Side-chain changes in a nanobody modelled against a Nostoc tetratricopeptide repeat protein

The site on this target, a tetratricopeptide repeat protein from an unclassified Nostoc, posed a problem of mixed chemistry. Its short helices presented tyrosines and leucines among asparagines, glutamines and glutamates, while glycines near the helix ends left the main chain exposed. A binder had to cover the nonpolar patches while supplying partners for the polar groups that it buried.

Target sequence (possibly a single domain of the protein): MAHNNLGNALYGQGKSEQAIAAYQRALQIDPNYAIAHNNLGKALYGQGKLEQVIAAYQRALQIDPNFASAHNNLGNTLYEQGKLEEAIAAYQRTLQIDPNNATAHNNLGLVLHGQGKLEEAIAAYQRTLQIDPNNATAHYNLGNALYEQGKVKEAIAAYQRTLQIDPNYANAHNNLGRVRYNQGKLEEAISAYQRAL

Starting nanobody (VHH) sequence: QVQLQESGGGLVQAGGSLRLSCKASGITLGIFKTTWYRQAPGKERELVALIYMFGGTNTVDSVKGRFTISRDNVQNTVYLEMNNLKPEDTAVYYCNARNHSRNKDYWGQGTQVTVSS

The two are predicted to dock like this:
């Protein structure tokens, strides 16, 4: 569908209003186009119109209940509304459809992590890394959760894996510095903080 | 301890551009909603733009099309790109970070933006 493809290009340029108009044109031609409803939801999400976003994703799911991306995107939107349990359920539905969805595992991990459910968050990040082992951000997230759990040696290893993948990962350098500072290893802390700059 | 440090403010002519930065330490902005506020002399602090944890953004109507918020999770920094600046944009700009699950707000000390006519 040419209007949907135009919307995707405009969305990629950050032109949310023009992207929305293009997706709406596609839906005038084919109201049962689940992909266009989902893409409309993504563009509306970019504008923070969360109720309209949810309506768009729900339309996509009415047309195609096995649309894994729409379930995941719904989960993100529900989280932003503070509906944490509903967000988790949406990510879990994503994973029922597509068990190897690294994005959904990572998003589930992030929400659980924010709730302080560290064991569950760690498990979700580890599943992300089983699917996508070179995901520097997932290694970094795992390191943070391990450190909060008191597993200092494992956290350091995760930050070091982050830096093996992306040596310029400022947050990983900073967090290694913080760990070294808390250990009383001030020279190592200073070196790490300087690399974070 | 947690710090949000704003930078990039200054004096600029009307029609000009500035880029504000909010760099965090002690928290990871990628798990926070980050909001730029501004406060003009004698006025209440008002929301300008926000970026959600999962990347959705919102800007208020008065700056729509002129201001863009973005986040760099690797650098742990949130930006406010301000284009076509107007004298009414003159204010102290503050960065705020909030996490739904923890109900904690963190504030920066602010950076001055002055737009001359």
């Amino acid at each position: 569908m040419a209007h949907n493809n135009l919307g995707n290009a405009l969305y990629g340029q950050g032109k949310s209003e023009q992207a929305i108009a293009a997706y709406q044109r596609a839906l005038q031609i084919d109201p049962n186009y689940a992909i266009a409803h989902n893409n409309l939801g993504k563009a509306l999400y970019g504008q923070g119109k969360l109720e309209q976003v949810i309506a768009a994703y729900q339309r996509a799911l009415q047309i195609d209940p096995n649309f894994a991306s729409a379930h995941n995107n719904l989960g993100n939107t529900l989280y932003e509304q503070g509906k944490l349990e509903e967000a988790i359920a949406a990510y879990q539905r994503t994973l029922q459809i597509d068990p190897n969805n690294a994005t959904a595992h990572n998003n589930l991990g992030l929400v659980l992590h924010g709730q302080g459910k560290l064991e569950e968050a760690i498990a979700a990040y580890q599943r992300t890394l089983q699917i996508d082992p070179n995901n520097a951000t997932a290694h970094y997230n795992l390191g943070n959760a391990l450190y909060e759990q008191g597993k200092v040696k494992e956290a350091i290893a995760a930050y070091q894996r982050t830096l093996q993948i992306d040596p310029n990962y400022a947050n990983a350098h900073n967090n290694l510095g913080r760990v070294r500072y808390n250990q009383g290893k001030l020279e190592e802390a200073i070196s790490a903080y300087q690399r974070a700059l | 301890q947690v710090q949000l440090q704003e930078s990039g403010g200054g004096l600029v002519q009307a029609g000009g551009s500035l880029r504000l930065s909010c760099k965090a330490s002690g928290i990871t902005l990628g798990i926070f909603k980050t909001t730029w506020y501004r406060q003009a002399p004698g006025k209440e602090r008002e929301l300008v733009a926000l970026i959600y944890m999962f990347g959705g953004t919102n800007t208020v109507d008065s700056v729509k099309g002129r201001f863009t918020i973005s986040r760099d999770n690797v650098q742990n920094t949130v930006y406010l790109e301000m284009n076509n600046l107007k004298p009414e944009d003159t204010a102290v700009y503050y960065c705020n970070a909030r996490n739904h699950s923890r109900n904690k707000d963190y504030w920066g000390q602010g950076t001055q933006v002055t737009v001359s006519s």

Residues were numbered sequentially along each chain, not by an antibody scheme. All structures were computed, and each outcome reflects a model's assessment of the interface, not a measurement. In the starting complex, the binder's CDR2 lay against target Tyr45, Leu50, Tyr79 and Glu80, and CDR3 reached from target Tyr79 to Glu148. CDR1 met target Tyr140, and framework residues met target Tyr169 and Asn171. Each design was made from, and compared with, the best sequence so far, termed the baseline.

Design 1. The CDR2 change p.Gly56Leu was predicted to impair binding. In the baseline, the backbone of binder Gly56 formed a hydrogen bond with target Tyr45. The leucine variant could not be placed reliably on the target, so its contacts were unknown. Glycine permits close approaches and backbone angles that other residues tolerate poorly, and either property may have mattered here.

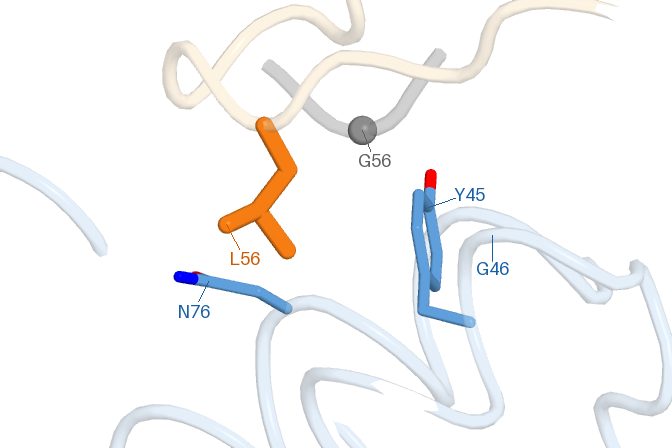
The p.Gly56Leu change near target Tyr45, Gly46 and Asn76, with the old side chain in gray, the new one in orange and target residues in blue. Here and below, any dashes link polar atoms that lie close in one sampled model; the discussion ignores those that don't recur across predictions.

Design 2. With p.Met53Val, also in CDR2, the modelled interface was about as good as before. Binder Met53 had rested against target Tyr79 and Leu110 and made a backbone hydrogen bond to Glu80. The shorter valine kept the Tyr79 contact and the hydrogen bond but no longer reached Leu110, suggesting that this extra reach contributed little. The baseline retained methionine.

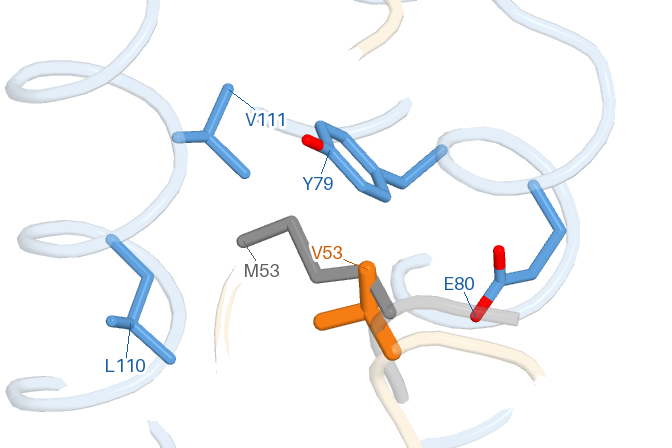
Binder p.Met53Val beside target Tyr79, Glu80, Leu110 and Val111.

Design 3. The CDR3 variant p.Ser101Gly was expected to be a stronger binder. Binder Ser101 had lain against target Gly114 and Gln115, whereas glycine only grazed these residues, Tyr79 and Leu84. In the framework, binder Val74 lost its contact with target Tyr169, and binder Asn76 its hydrogen bond to target Asn171. These losses did not explain the gain, although a more flexible loop may have settled more easily against the target. This design became the baseline.

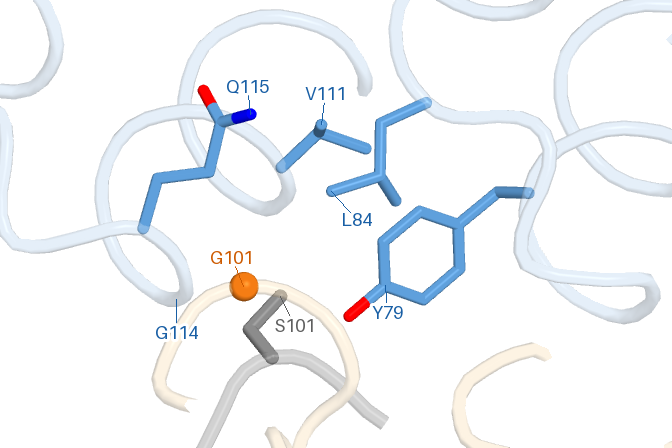
Binder p.Ser101Gly among target Tyr79, Leu84, Gly114 and Gln115.

Design 4. On introduction of p.Gly56Gln in CDR2, the modelled interface deteriorated sharply. The baseline's backbone hydrogen bond from binder Gly56 to target Tyr45 could not be assessed in the variant, for which no dependable binding arrangement emerged. Since polar glutamine and nonpolar leucine had both been unfavorable, the difficulty probably lay in adding a side chain of this size, whatever its polarity.

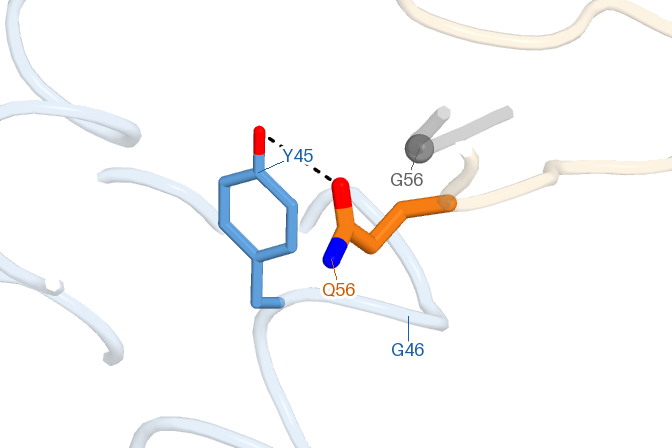
Binder p.Gly56Gln next to target Tyr45 and Gly46.

Design 5. The change p.Phe54Met in CDR2 was predicted to impair binding severely. Binder Phe54 had been nestled among target Tyr45, Asn76, Tyr79, Glu80, Asn107, Leu110 and Val111, with its backbone hydrogen-bonded to Tyr45 and Glu80. The position of the methionine variant on the target was too uncertain to interpret. A flat, rigid ring presumably filled this tyrosine-flanked hollow in a way that a flexible chain could not, even a hydrophobic one.

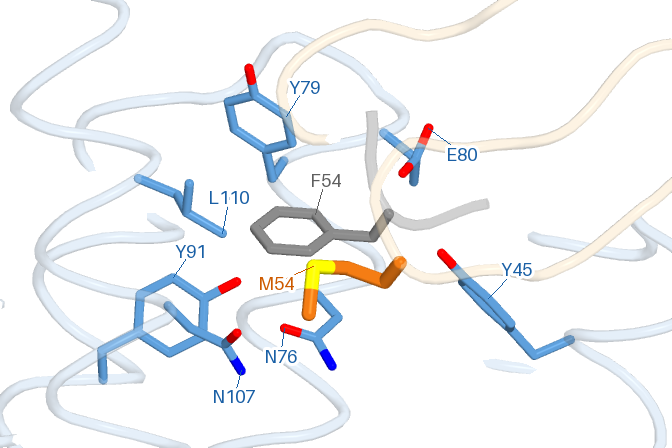
Binder p.Phe54Met surrounded by target Tyr45, Asn76, Tyr79, Glu80, Asn107 and Leu110.

Design 6. A charge reversal in CDR3, p.Arg102Glu, was expected to give a much weaker binder. Binder Arg102 had formed a salt bridge with target Glu148, lain against Gly114 and hydrogen-bonded to the backbone of His113 and Gly114. Glutamate made only a main-chain hydrogen bond with Gly114, and the bond from binder Gly56 to target Tyr45 also disappeared. The likely cause was replacement of an attractive ion pair by like charges, together with the loss of arginine's hydrogen-bond donors.

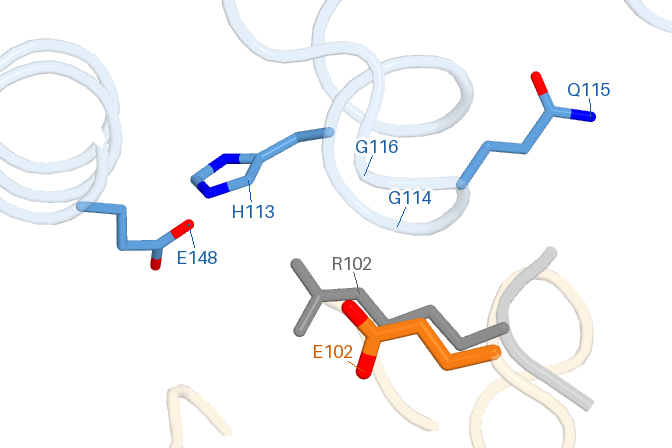
Binder p.Arg102Glu with target His113, Gly114, Gln115 and Glu148.

Design 7. The modelled interface improved with p.Ile31Tyr in CDR1. Binder Ile31 had only skimmed target Leu110 and His113. Tyrosine settled against both, and against Asn141, while forming hydrogen bonds with Asn141 and Asn144. Binder Val74 regained its contact with target Tyr169, and binder Met53 lost its contact with target Leu110. Tyrosine appeared to suit this mixed patch because its ring could cover the leucine and histidine while its hydroxyl could engage the amides. The change was carried forward alongside Gly101.

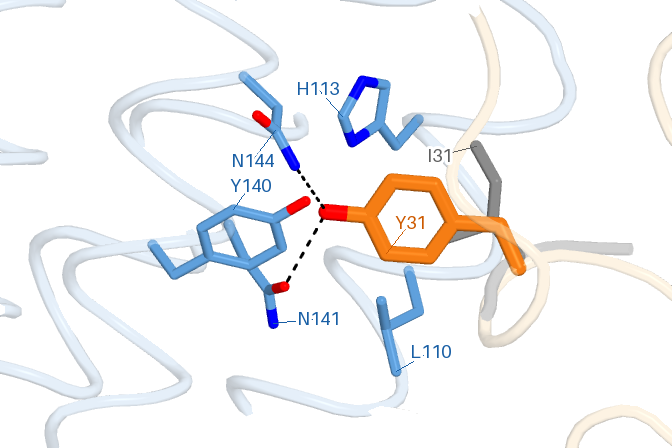
Binder p.Ile31Tyr facing target Leu110, His113, Tyr140, Asn141 and Asn144.

Design 8. The change p.Gly56Leu, now made on the baseline containing Tyr31 and Gly101, was predicted to impair binding greatly. Binder Leu56 pressed against target Tyr45, Gly48, Leu50 and Glu80, but lacked glycine's backbone hydrogen bond to Tyr45. Binder Tyr52 lost its contact with target Leu50, and the main-chain hydrogen bonds from binder Thr57 to target Gly48 and from binder Val74 to target Asn171 were broken. The leucine thus seemed to gain its own contacts by displacing its neighbors, consistent with the earlier results at this position.

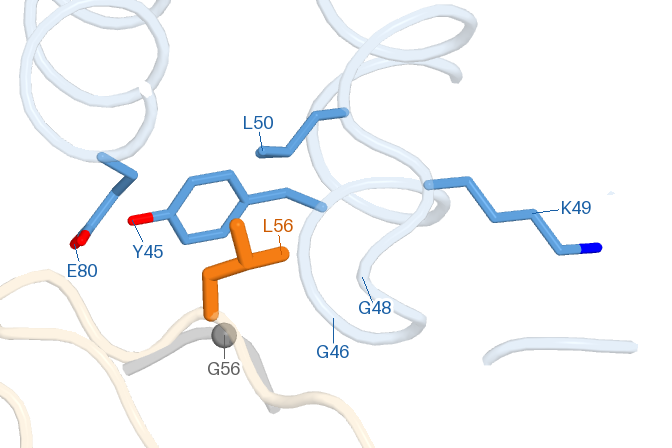
Binder p.Gly56Leu near target Tyr45, Gly48, Leu50 and Glu80.

Design 9. Substitution p.Tyr52Leu in CDR2 yielded what was expected to be a far weaker binder. Binder Tyr52 had lain across target Leu50 and Glu80, whereas leucine contacted Tyr45 and Glu80 and missed Leu50. Binder Met53 recovered its contact with target Leu110, but binder Gly56 lost its hydrogen bond to target Tyr45. The longer aromatic side chain may have been needed both to reach Leu50 and to hold the adjoining turn in position.

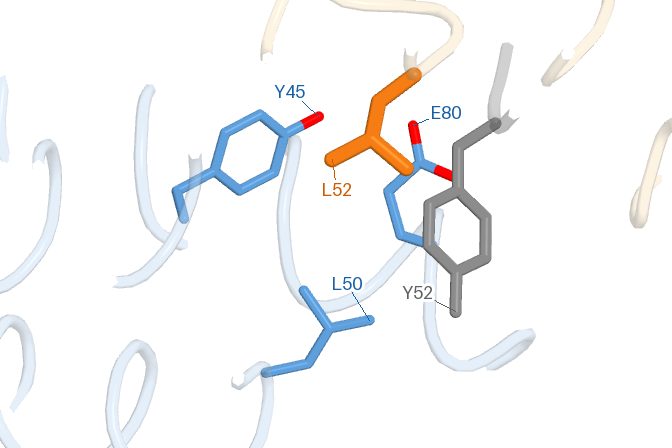
Binder p.Tyr52Leu beside target Tyr45, Leu50 and Glu80.

Design 10. The CDR3 change p.Arg98Phe was predicted to improve binding. Neither arginine nor phenylalanine at binder position 98 made a persistent contact with the target, and the only difference noted elsewhere was loss of a hydrogen bond from binder Arg102 to the backbone of target Gly114. The contacts therefore did not account for the result, and an indirect effect on loop shape remained conjecture. Phe98 joined Tyr31 and Gly101 in the baseline.

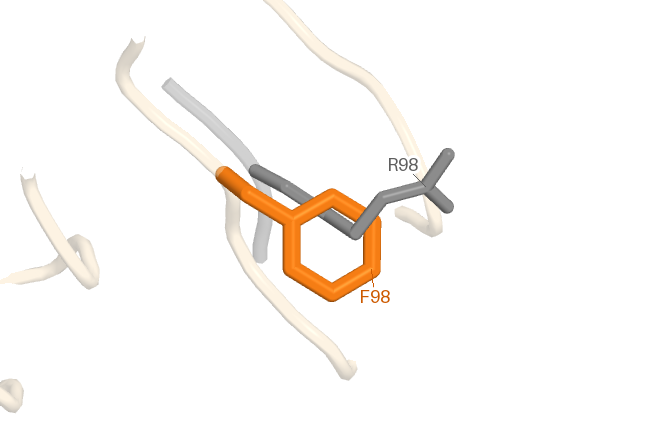
Binder p.Arg98Phe, with no target residue near enough to be drawn.

Design 11. The modelled interface deteriorated with p.His100Arg in CDR3. Binder His100 had hydrogen-bonded to the backbone of target Tyr79 and Glu80 and rested against Tyr79, Gly82 and Leu84. Arginine contacted Tyr79, Glu80 and Gly82 and kept the bond to Glu80, but lost the bond to Tyr79 and the Leu84 contact. Binder Arg102 also exchanged its main-chain bond with target Gly114 for side-chain bonds to the backbone of His113 and Gly114. The compact imidazole probably fitted this helix end better than the long guanidinium-tipped chain did.

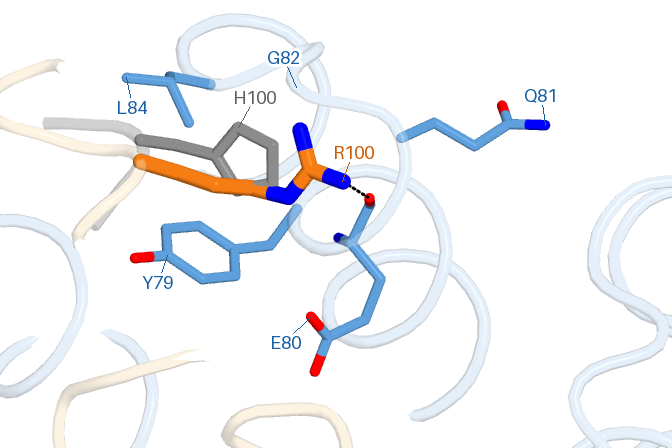
Binder p.His100Arg at target Tyr79, Glu80, Gly82 and Leu84.

Design 12. Predicted binding was essentially unaltered by p.Asn58Lys in CDR2. In the baseline, binder Asn58 only brushed target Gln47 and Gly48, and lysine made similarly marginal contact with Gln47. A salt bridge appeared between binder Lys64 and target Glu17 without evident benefit. Position 58 seemed to lie at the rim, where either polar residue could face solvent. The change was not adopted.

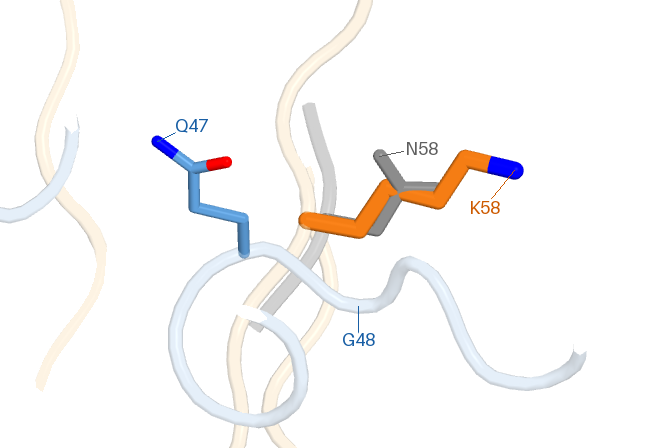
Binder p.Asn58Lys near target Gln47 and Gly48.

Design 13. The CDR3 variant p.His100Gln was expected to be a weaker binder. Glutamine preserved histidine's contact with target Tyr79 and its hydrogen bond to the Glu80 backbone, but not the bond to Tyr79 or the contacts with Gly82 and Leu84. Binder Gly55 lost a backbone hydrogen bond to target Tyr45, and binder Arg102 rearranged as in design 11. Both replacements of His100 had forfeited the Tyr79 bond and the Leu84 contact, suggesting that the geometry of the ring mattered more than polarity alone.

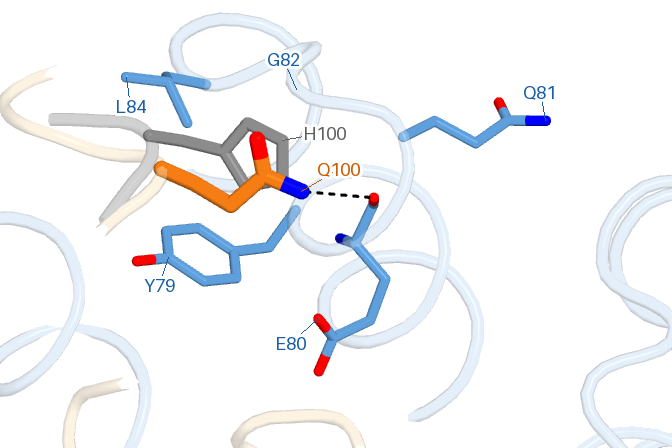
Binder p.His100Gln at target Tyr79, Glu80, Gly82 and Leu84.

Design 14. Introducing p.Arg102Pro in CDR3 was predicted to impair binding. Binder Arg102 had supplied the salt bridge to target Glu148 and a main-chain hydrogen bond with Gly114. Proline, which has neither a charge nor a backbone NH, made neither and scarcely reached Gly114. The penalty was milder than that of glutamate on an earlier baseline, as might be expected if removing the ion pair was costly and adding repulsion costlier still.

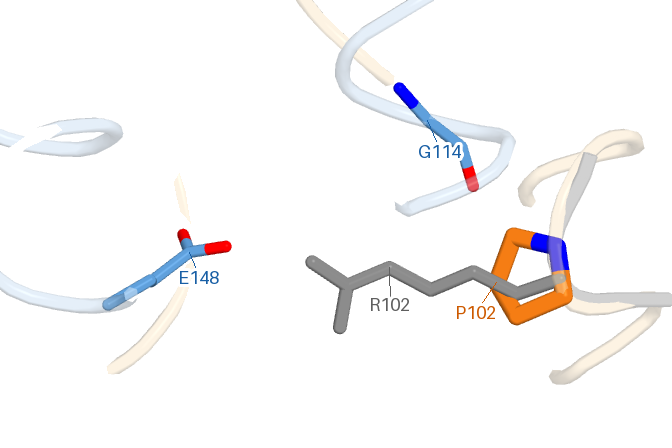
Binder p.Arg102Pro with target Gly114 and Glu148.

Design 15. With p.Tyr52Gly in CDR2, the modelled interface deteriorated markedly. The contacts of binder Tyr52 with target Leu50 and Glu80 dwindled to a faint one with Glu80, and binder Gly55 and Gly56 both lost their backbone hydrogen bonds to target Tyr45. Together with the leucine variant, this supported the inference that Tyr52 both covered Leu50 and braced the glycine turn.

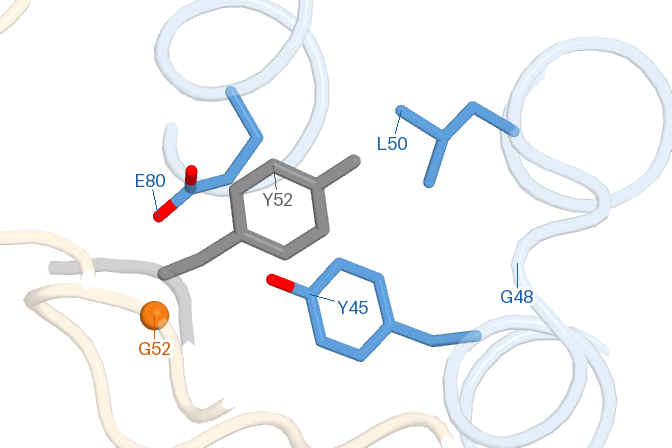
Binder p.Tyr52Gly near target Tyr45, Gly48, Leu50 and Glu80.

Design 16. The CDR3 change p.Asn103Lys made no appreciable difference to predicted binding. Binder position 103 had no lasting contact with the target as either asparagine or lysine, so the added charge apparently found no partner. The baseline was left as it stood.

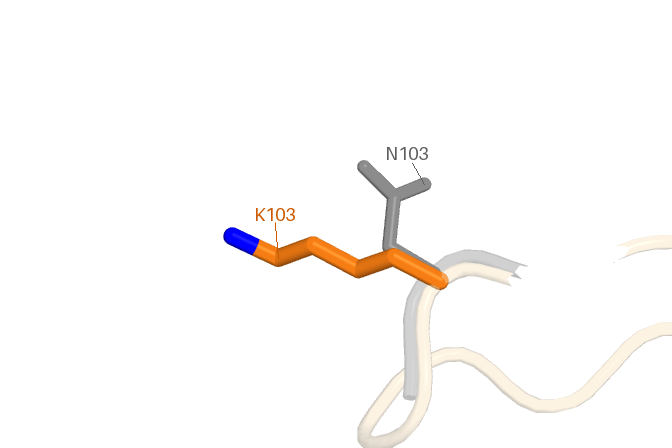
Binder p.Asn103Lys, with no target residue within drawing range.

Design 17. For p.Tyr31Lys in CDR1, the expectation was a much weaker binder. Binder Tyr31 had lain against target Leu110, His113 and Asn141 and hydrogen-bonded to Asn141 and Asn144. Lysine maintained none of these interactions, and the nanobody adopted a different orientation on the target. A flexible, charged chain was presumably a poor substitute for a ring on this uncharged, partly hydrophobic patch.

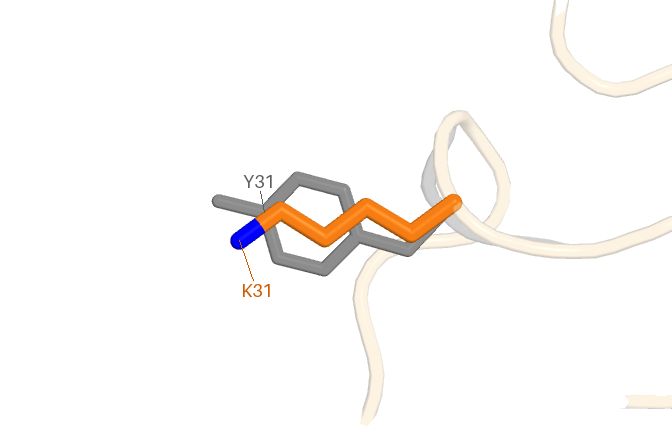
Binder p.Tyr31Lys, with the baseline binder superposed on this design's pose and no target residue near enough to be drawn.

The best sequence overall was design 10, which carried p.Ile31Tyr/p.Arg98Phe/p.Ser101Gly. It was expected to be a far stronger binder than the starting nanobody, and its interface was modelled with confidence.

Final sequence: QVQLQESGGGLVQAGGSLRLSCKASGITLGYFKTTWYRQAPGKERELVALIYMFGGTNTVDSVKGRFTISRDNVQNTVYLEMNNLKPEDTAVYYCNAFNHGRNKDYWGQGTQVTVSS

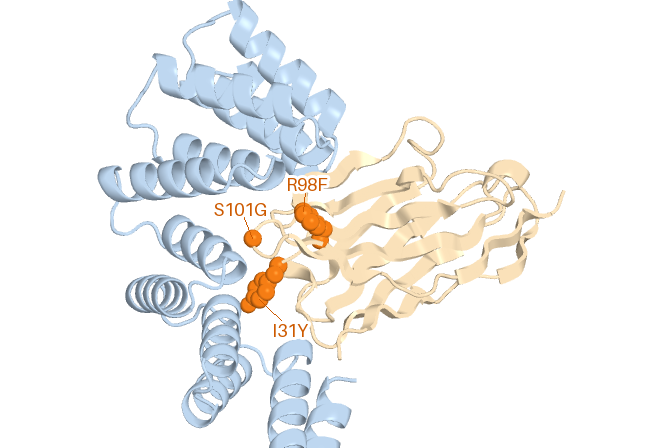
The final complex, with the target in pale blue, the binder in pale orange and the side chains that differ from the start as orange spheres.

Taken together, the predictions favored aromatic residues at the main anchoring positions of the binder: Phe54 in the hollow formed by target Tyr45, Asn76, Tyr79 and Asn107, Tyr52 across target Leu50 and Glu80, and Tyr31 over target Leu110 and His113 with hydrogen bonds to Asn141 and Asn144. They also favored binder His100 against the backbone of target Tyr79 and Glu80, the positively charged Arg102 opposite target Glu148, and glycine at binder position 56, where the main chain met target Tyr45. Binder Gly101 and Phe98 were preferred for reasons that the contacts did not reveal, while positions 53, 58 and 103 each tolerated the one alternative tried. Binder Thr28, Thr57 and framework residues 73, 74 and 76 also met the target but were not varied. The predictions argued against adding bulk at position 56, replacing the rings at 31, 52, 54 or 100 with non-aromatic residues, and giving up the positive charge at 102, above all for a negative one.